Editing an antibody Fv against DaaF

The target was DaaF, the F1845 fimbrial adhesin operon regulatory protein of Escherichia coli.

Target sequence: MKINKLTLNERKNDILSYFGEINAPCRTSEVAEHLGVSAYQARHYLQCLEKEGKIKRSPVRRGASTLWEISSIPP

Starting Fv, with VH and VL each numbered sequentially: VH: EVQLVQSGAEVKKPGSSVKVSCKASGGTYNSYSISWVRQAPGQGLEWMGAIGRITKRANYAQKFQGRVTITADESTSTAYMELSSLRSEDTAVYYCARRETIQYALEYWGQGTLVTVSS VL: NFMLTQPHSVSESPGKTVTISCTRSSGSDYAKYLQWYQQRPGSAPTTVIYEGNKRSSGVPDRFSGSIDSSSNSASLTISGLKTEDEADYYCQSTEFPDRTFVFGGGTKLTVL

Predicted starting complex, target first:
Amino acid sequence: MKINKLTLNERKNDILSYFGEINAPCRTSEVAEHLGVSAYQARHYLQCLEKEGKIKRSPVRRGASTLWEISSIPP
Amino acid sequence: EVQLVQSGAEVKKPGSSVKVSCKASGGTYNSYSISWVRQAPGQGLEWMGAIGRITKRANYAQKFQGRVTITADESTSTAYMELSSLRSEDTAVYYCARRETIQYALEYWGQGTLVTVSS
Amino acid sequence: NFMLTQPHSVSESPGKTVTISCTRSSGSDYAKYLQWYQQRPGSAPTTVIYEGNKRSSGVPDRFSGSIDSSSNSASLTISGLKTEDEADYYCQSTEFPDRTFVFGGGTKLTVL
Repeated sequence: MKINKLTLNERKNDILSYFGEINAPCRTSEVAEHLGVSAYQARHYLQCLEKEGKIKRSPVRRGASTLWEISSIPP
Repeated sequence: EVQLVQSGAEVKKPGSSVKVSCKASGGTYNSYSISWVRQAPGQGLEWMGAIGRITKRANYAQKFQGRVTITADESTSTAYMELSSLRSEDTAVYYCARRETIQYALEYWGQGTLVTVSS
Repeated sequence: NFMLTQPHSVSESPGKTVTISCTRSSGSDYAKYLQWYQQRPGSAPTTVIYEGNKRSSGVPDRFSGSIDSSSNSASLTISGLKTEDEADYYCQSTEFPDRTFVFGGGTKLTVL
């Protein structure tokens, strides 16, 4: 059984590092594959990060799958 | 400030491999990516691939898939590009370039490494 | 799996304005992924425009970028042309979903 609070924060930080290092916004399924979790669980983490203002939905063609990217302005 | 310092020029025989290093220093972001871009004499820029510093995930341009390997040593902040089965048309200047976390531009560039492939 | 096509060369006199085009062969250009780089002889490239129309730090406001989605093209415009602007200029975009960067063929700007 994983440590829920530390694991959640570690997964969020892993997602943010992943986004800082890829060359383009990514799909929920790509985050899921990176973390080794279900797409449903990945979307949950992404929605949490979005509510925290750390990521945002990327503007893309209408009807396309949701893409995510870093939204924070660095200090 | 961000600096990227590359290893020195190399002369190689056809069929061999070359490994170019790129040491990154400075900047405020712990997480970033290093791209490799080459430029043959008198030619344009050609993106080869990239690697994330922390995740060590690499992706490659289709043209180079199978011949290029990009790696990173997080502890020394150094990325490496290895190109195998060298041919004369691989003669080029090889640049590393660093992408900022919140943009997709290659904002910082190394000085370039000339690799000459000749018999 | 797309190409970015630029004119091979352009030239113009000091003080005038030039526009360098960059046309994407397939798929849609999106400003967020479009950059312009300047490369002077013997030097590494530097970023001049990112996200289609934003100037990098230290780039004069006489450099501007634009995107025309209907023609799938982008433009770099340099007004008040100076001899120091003589360089090669490259557009660059991203192929989604593979996240590969694609450079245009480059444009040699000559200031006469």

All structures and effects on binding described here came from computational prediction, and none was measured in a laboratory.

The first design carried VH Y104N, which was predicted to be harmless. It traded an aromatic ring in CDR-H3 for a small amide, but neither version of the Fv could be placed reliably on the target. The starting sequence remained the incumbent, the best design so far and the base for the next edit.

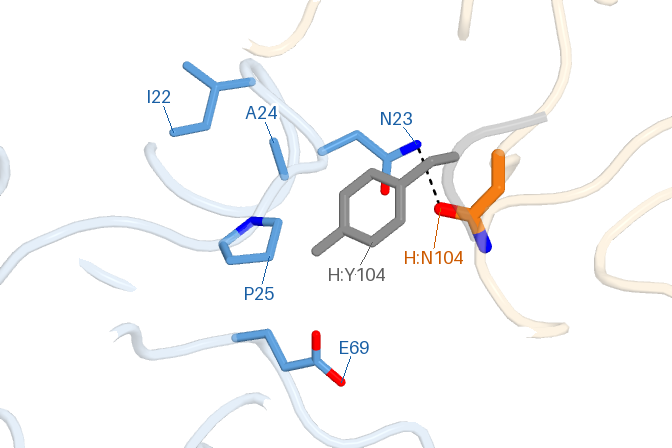
VH Y104N is shown with the old side chain in gray, the new one in orange, and target N23, A24 and E69 among the residues in blue. Each close-up shows one of several predicted models, with close polar atoms joined by dashes; the text counts only contacts that most of the models share.

VH R99K/VL F96V left predicted affinity about the same. The pair kept a positive charge in CDR-H3 and shrank a hydrophobic side chain in CDR-L3. The binding geometry was still uncertain, and neither edit was kept.

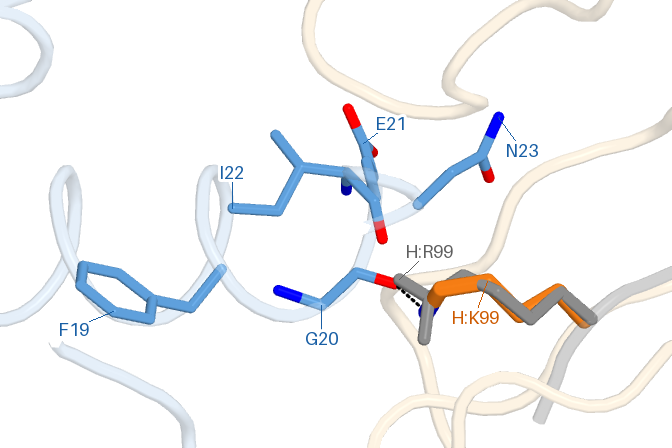
VH R99K is shown with target residues F19 through N23.

VH R53N/VL R99Y gave a predicted loss. Each edit removed a positive charge, one from CDR-H2 and one from CDR-L3, but without a dependable model of the complex, the loss could not be traced to any contact.

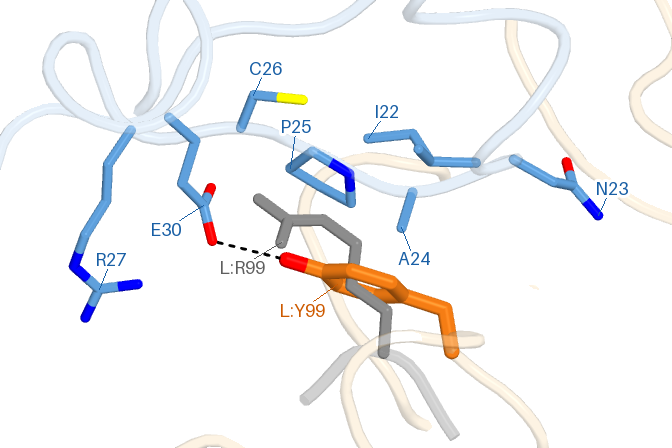
VL R99Y is shown with target I22, A24, C26, R27 and E30.

VL Y33W made no appreciable difference to predicted binding. A larger aromatic side chain in CDR-L1 left the placement of the Fv unresolved, and the incumbent stood.

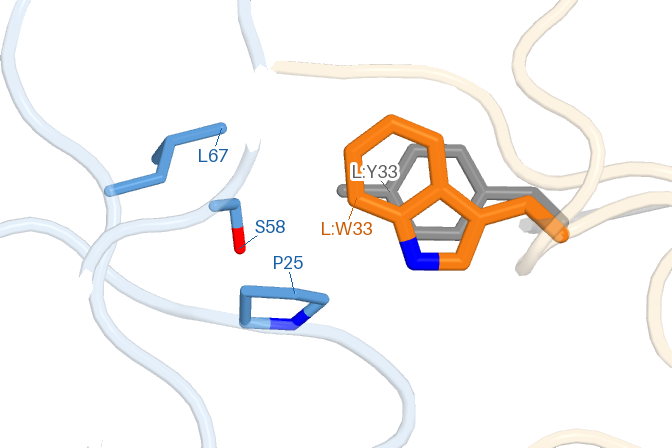
VL Y33W is shown with target P25, S58 and L67.

VL R99K produced a large predicted gain and became the incumbent. The Fv now adopted a well-defined position. VL K99 lay against target I22, A24 and C26, made a backbone hydrogen bond to target N23, and formed a salt bridge with target E30, although the like-charged target R62 was nearby. Arginine is also positive, so shape probably made the difference: lysine's slim chain and compact amino group may fit where a broad guanidinium group does not.

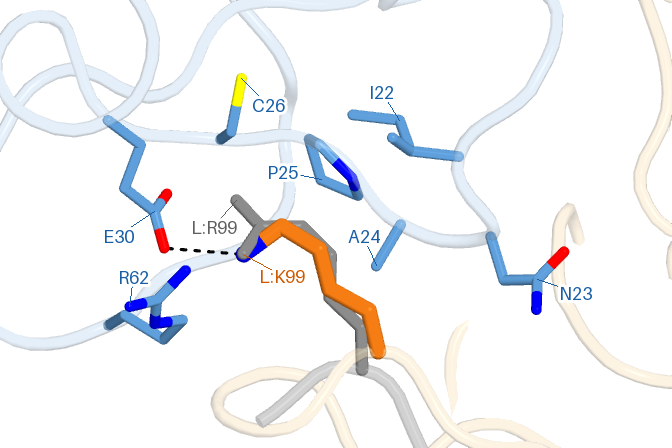
VL R99K is shown with target I22, N23, A24, C26, E30 and R62.

With VH I54V/VL F96W, predicted affinity fell. Valine in CDR-H2 preserved the isoleucine's contacts with target S17 and E21, including the backbone hydrogen bond to the latter. VL F96 had rested on target P25, V60 and R62, whereas tryptophan no longer met the proline. VL Y30 also lost its hydrogen bond to the backbone of target R61, though contacts formed elsewhere. The larger ring may have fitted poorly, but neither edit was tested alone.

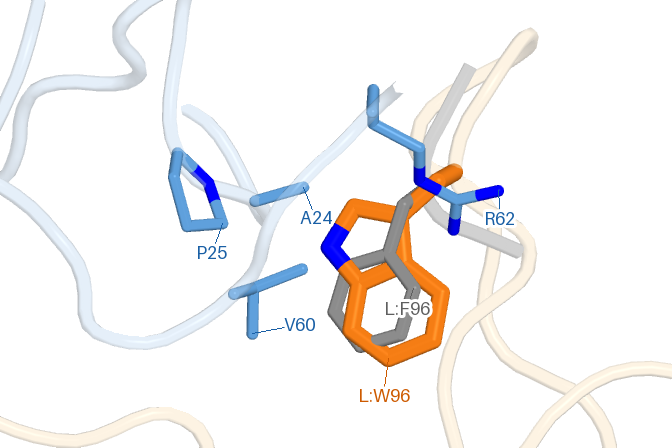
VL F96W is shown with target A24, P25, V60 and R62.

VH R99T/Y104L was predicted to be very harmful. VH R99 had hydrogen-bonded to target N23 and to the backbone of target G20 and I22, while threonine made no lasting contact. At VH position 104, leucine touched target A24 where tyrosine had touched target N23. The Fv shifted, and VH S31 and R53 lost their original hydrogen bonds to target E21. Arginine's reach and multiple hydrogen-bond donors plausibly anchored this target loop, though the leucine may share the blame.

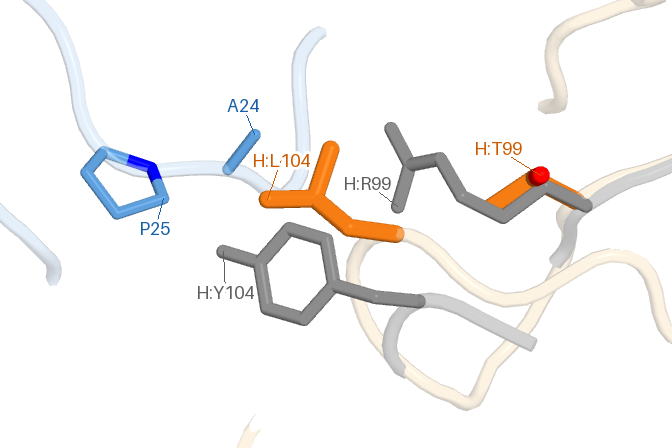
VH R99T/Y104L is shown with target A24 and P25, with the old binder overlaid on the new pose.

VH S31N/VL K99I brought a large predicted loss. Before the edits, VH S31 had touched and hydrogen-bonded to target E21, and VL K99 had paired with target E30. Afterward, the Fv had no reliable placement. Isoleucine is branched and cannot form a salt bridge, which offers a likely explanation, but the CDR-H1 edit could also have contributed.

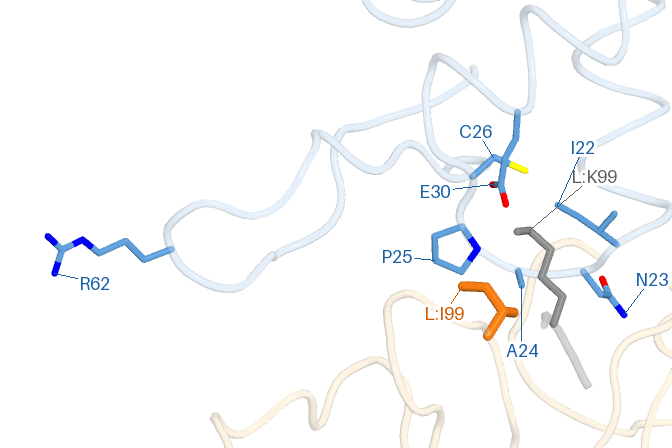
VL K99I is shown with target I22, A24, C26, E30 and R62.

VH T101K was neutral in the prediction and was not retained. Both side chains sat against target G20. VH S31 gained contact with target S17 as VH T55 lost it. This CDR-H3 position appeared to accept a long, charged residue without benefiting from it.

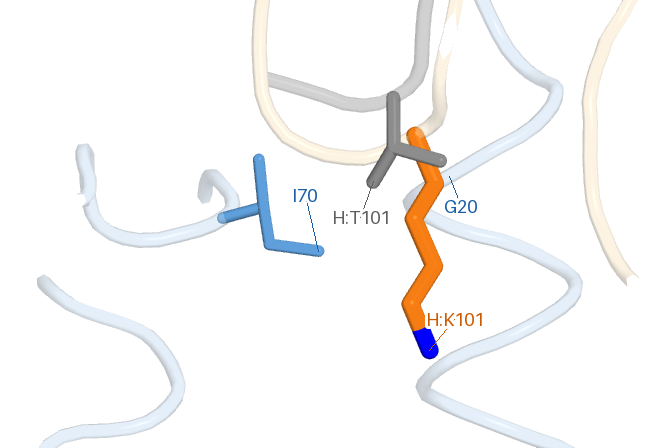
VH T101K is shown with target G20 and I70.

VH T55I was predicted to be slightly helpful and joined VL R99K in the incumbent. The CDR-H2 threonine had touched target S17 and bonded to target E21 through both its side chain and a backbone hydrogen bond. Isoleucine gave up the side-chain bond but spread across target S17, Y18, E21 and H34. Elsewhere, VH Y104 gained a hydrogen bond to target E69. Broader packing may have just outweighed the missing hydroxyl.

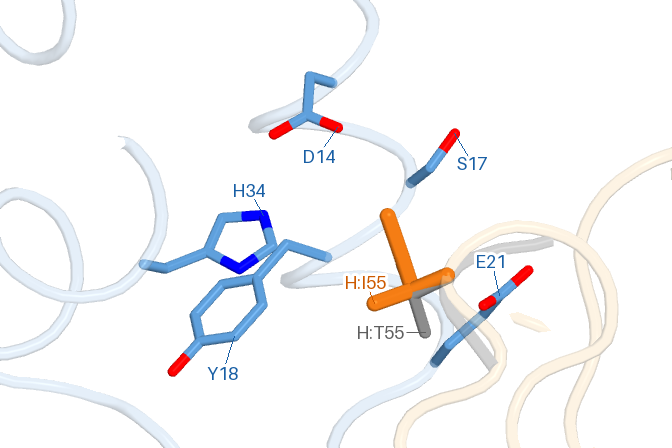
VH T55I is shown with target S17, Y18, E21 and H34.

Predicted affinity held steady with VH Y29V, which was set aside. The CDR-H1 tyrosine had only grazed target I73, and valine made no consistent contact. Some contacts came and went elsewhere, but this peripheral ring seemed to contribute little.

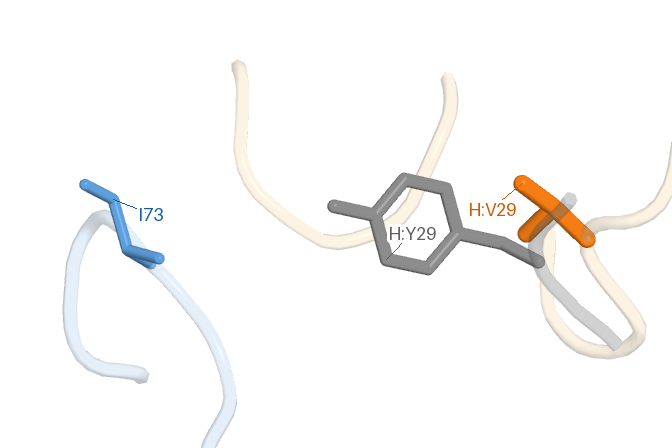
VH Y29V is shown with target I73.

VL Y33M was predicted to be harmless, leaving the incumbent in place. Tyrosine had covered target P25 and V60 and hydrogen-bonded to target S58 and E69, whereas methionine simply lay against target A24 and P25. New hydrogen bonds from VH S31 to target S17 and from VH S33 to target N23 may have compensated. Even a well-connected residue could thus be replaced.

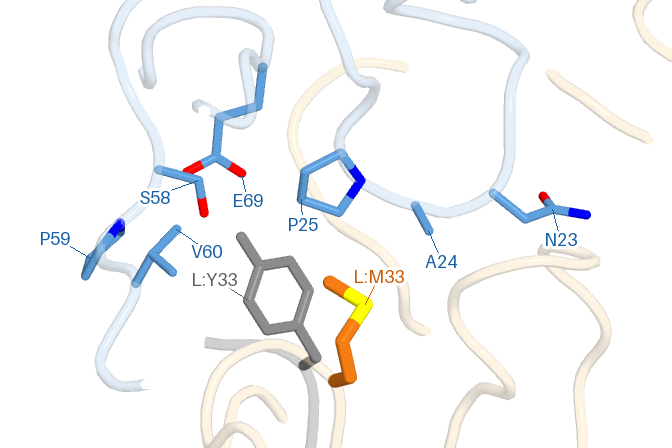
VL Y33M is shown with target A24, P25, S58, V60 and E69.

VH N59V/VL Y30W yielded neither a predicted gain nor a loss and was not carried forward. VH position 59 only brushed target N23 with either side chain. VL Y30 had leaned on target P59 and V60 and bonded to the backbone of target R61, and tryptophan maintained none of this. Those interactions were perhaps dispensable, or offset by new ones such as VH Y29 against target P74.

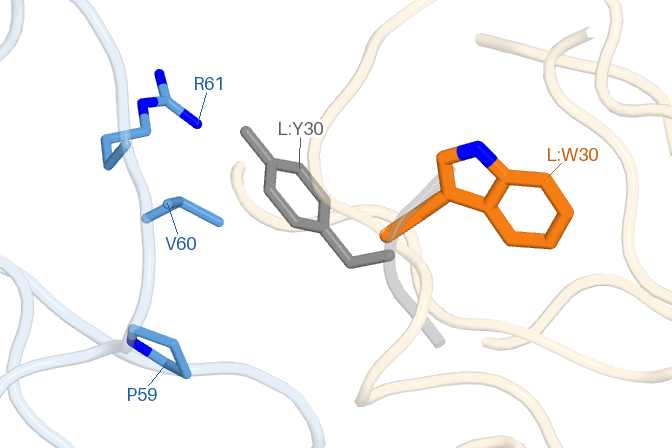
VL Y30W is shown with target P59, V60 and R61.

With VH I55T/VL P97I, predicted affinity rose, and this design became the incumbent. The restored VH T55 recovered its side-chain hydrogen bond to target E21 and gave up the wider packing. Since threonine had earlier been slightly less favorable than isoleucine there, the gain probably came from VL P97I. Direct contacts did not explain it, as both proline and isoleucine merely skimmed target R62. Removing proline's backbone constraint may have let CDR-L3 settle differently, consistent with a new contact between VL T94 and target A24.

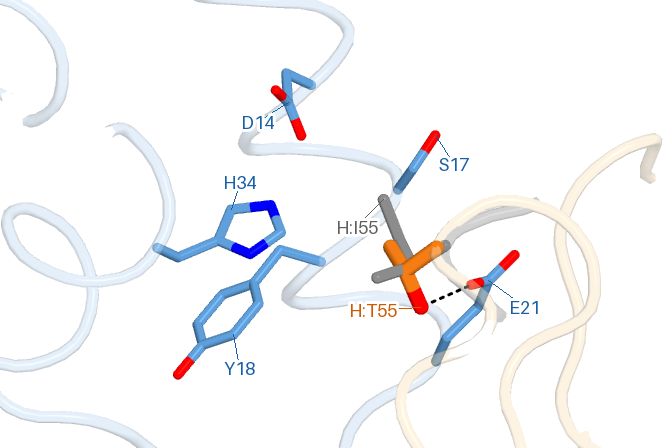
VH I55T is shown with target S17, Y18, E21 and H34.

VL K32Y was predicted to be harmful. The CDR-L1 lysine had sat against target E69, close to the like charge of target K56. Tyrosine instead settled on target P59 and V60, and VL Y30 lost its hold on those residues. Removing a possible repulsion apparently did not make up for giving up a positive charge beside the glutamate and rearranging nearby contacts.

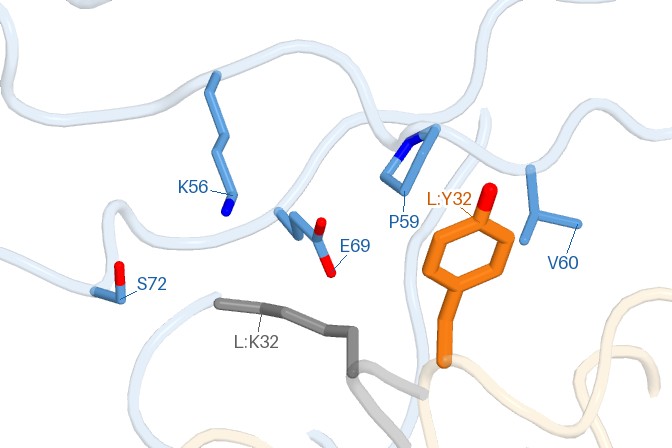
VL K32Y is shown with target K56, P59, V60, E69 and S72.

VH Y32K/VL K32Y also gave a predicted loss. This time VL Y32 hydrogen-bonded to target K56 and E69 and touched target P59. VH K32 met target G20, where the former tyrosine had only grazed target E21, but VH S31 and S33 lost contacts with that glutamate. The two effects could not be separated, yet both designs with tyrosine at VL position 32 fell behind, suggesting that lysine suited the site better.

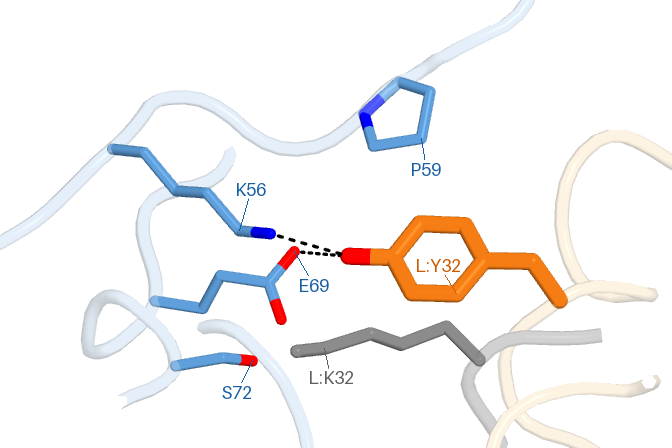
VL K32Y is shown with target K56, P59, E69 and S72.

VH S33K lowered predicted affinity. Like serine, lysine touched target E21, but it formed no salt bridge despite the opposite charge. VH S31 lost its hydrogen bond and packing with that glutamate, and VH I54 parted from target S17, while VH Y29 picked up contacts. The long side chain probably crowded a site better served by a small one.

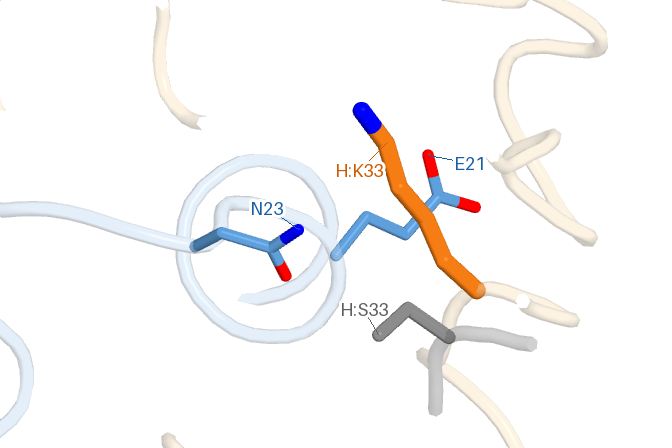
VH S33K is shown with target E21 and N23.

Predicted affinity fell steeply with VH Y104M/VL K99M. VH Y104 had contacted target N23 and A24 and hydrogen-bonded to target E69, while VL K99 had supplied the salt bridge to target E30. With both replaced, the complex could no longer be modelled with confidence. Methionine resembles lysine in shape but lacks its charge, so the result hinted that a slim chain alone was insufficient, although losing the tyrosine may also have mattered.

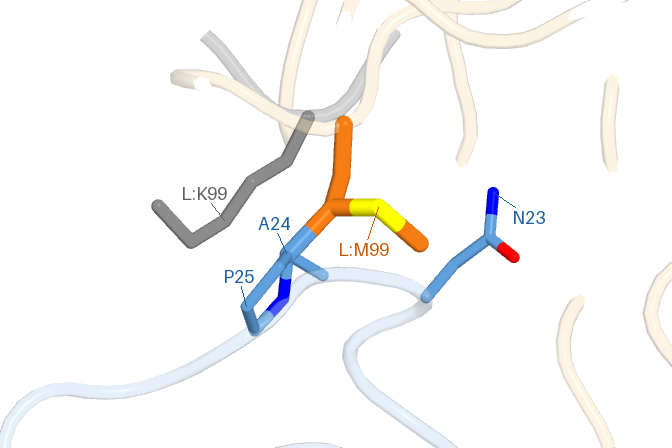
VL K99M is shown with target N23, A24 and P25, with the old binder overlaid on the new pose.

VL Y30F left predicted binding essentially unchanged, and the incumbent stayed. Without the hydroxyl, the residue lost its bond to the backbone of target R61, and the ring also left target P59 and V60. As with tryptophan at this position, disengaging from that patch seemed to cost little.

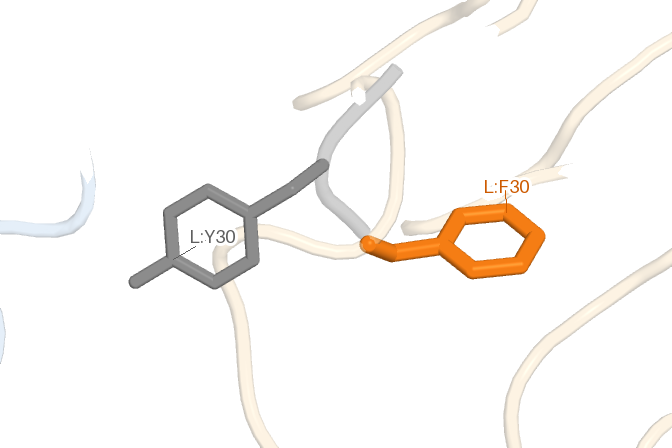
VL Y30F is shown with the old binder overlaid on the new pose and no target residue near enough to draw.

The best design overall was the one produced by VH I55T/VL P97I. It differed from the start only by VL P97I/R99K, and it combined a large predicted gain with a confidently modelled interface.

Final sequence: VH: EVQLVQSGAEVKKPGSSVKVSCKASGGTYNSYSISWVRQAPGQGLEWMGAIGRITKRANYAQKFQGRVTITADESTSTAYMELSSLRSEDTAVYYCARRETIQYALEYWGQGTLVTVSS VL: NFMLTQPHSVSESPGKTVTISCTRSSGSDYAKYLQWYQQRPGSAPTTVIYEGNKRSSGVPDRFSGSIDSSSNSASLTISGLKTEDEADYYCQSTEFIDKTFVFGGGTKLTVL

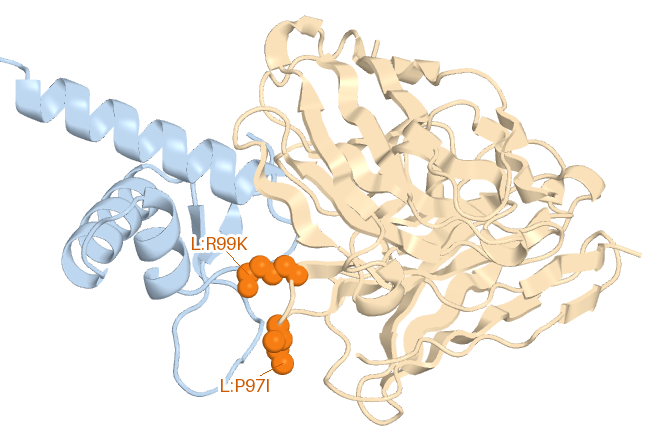
The whole final complex is shown with the target in pale blue, the binder in pale orange, and VL I97 and K99 as orange spheres.

The predictions favored a binder that gripped the target stretch from G20 to C26 with both chains. The clearest preference was for lysine at VL position 99, slim enough to lie along target I22, A24 and C26 and charged to pair with target E30. On the other chain, they favored the long hydrogen-bond donor VH R99 at target G20, I22 and N23, along with the small VH S31 and S33 and the backbone hydrogen bonds of VH positions 53 to 55 around target E21. Isoleucine appeared preferable to proline at VL position 97, perhaps through loop shape. VH position 55 accepted threonine or isoleucine, with a slight edge for isoleucine when changed alone.

Around this core, the predictions supported keeping the aromatic VL F96 on target P25 and V60, and both VH Y104 and VL K32 beside target E69. The evidence for VH S31, R99 and Y104 and for VL F96 rested on paired edits and was less certain. VH positions 29 and 101 and VL positions 30 and 33 tolerated the replacements tried. The changes to avoid were arginine or an uncharged residue at VL position 99, a short side chain at VH position 99, tyrosine at VL position 32, and added bulk at the VH serines next to target E21, even when its charge looked complementary.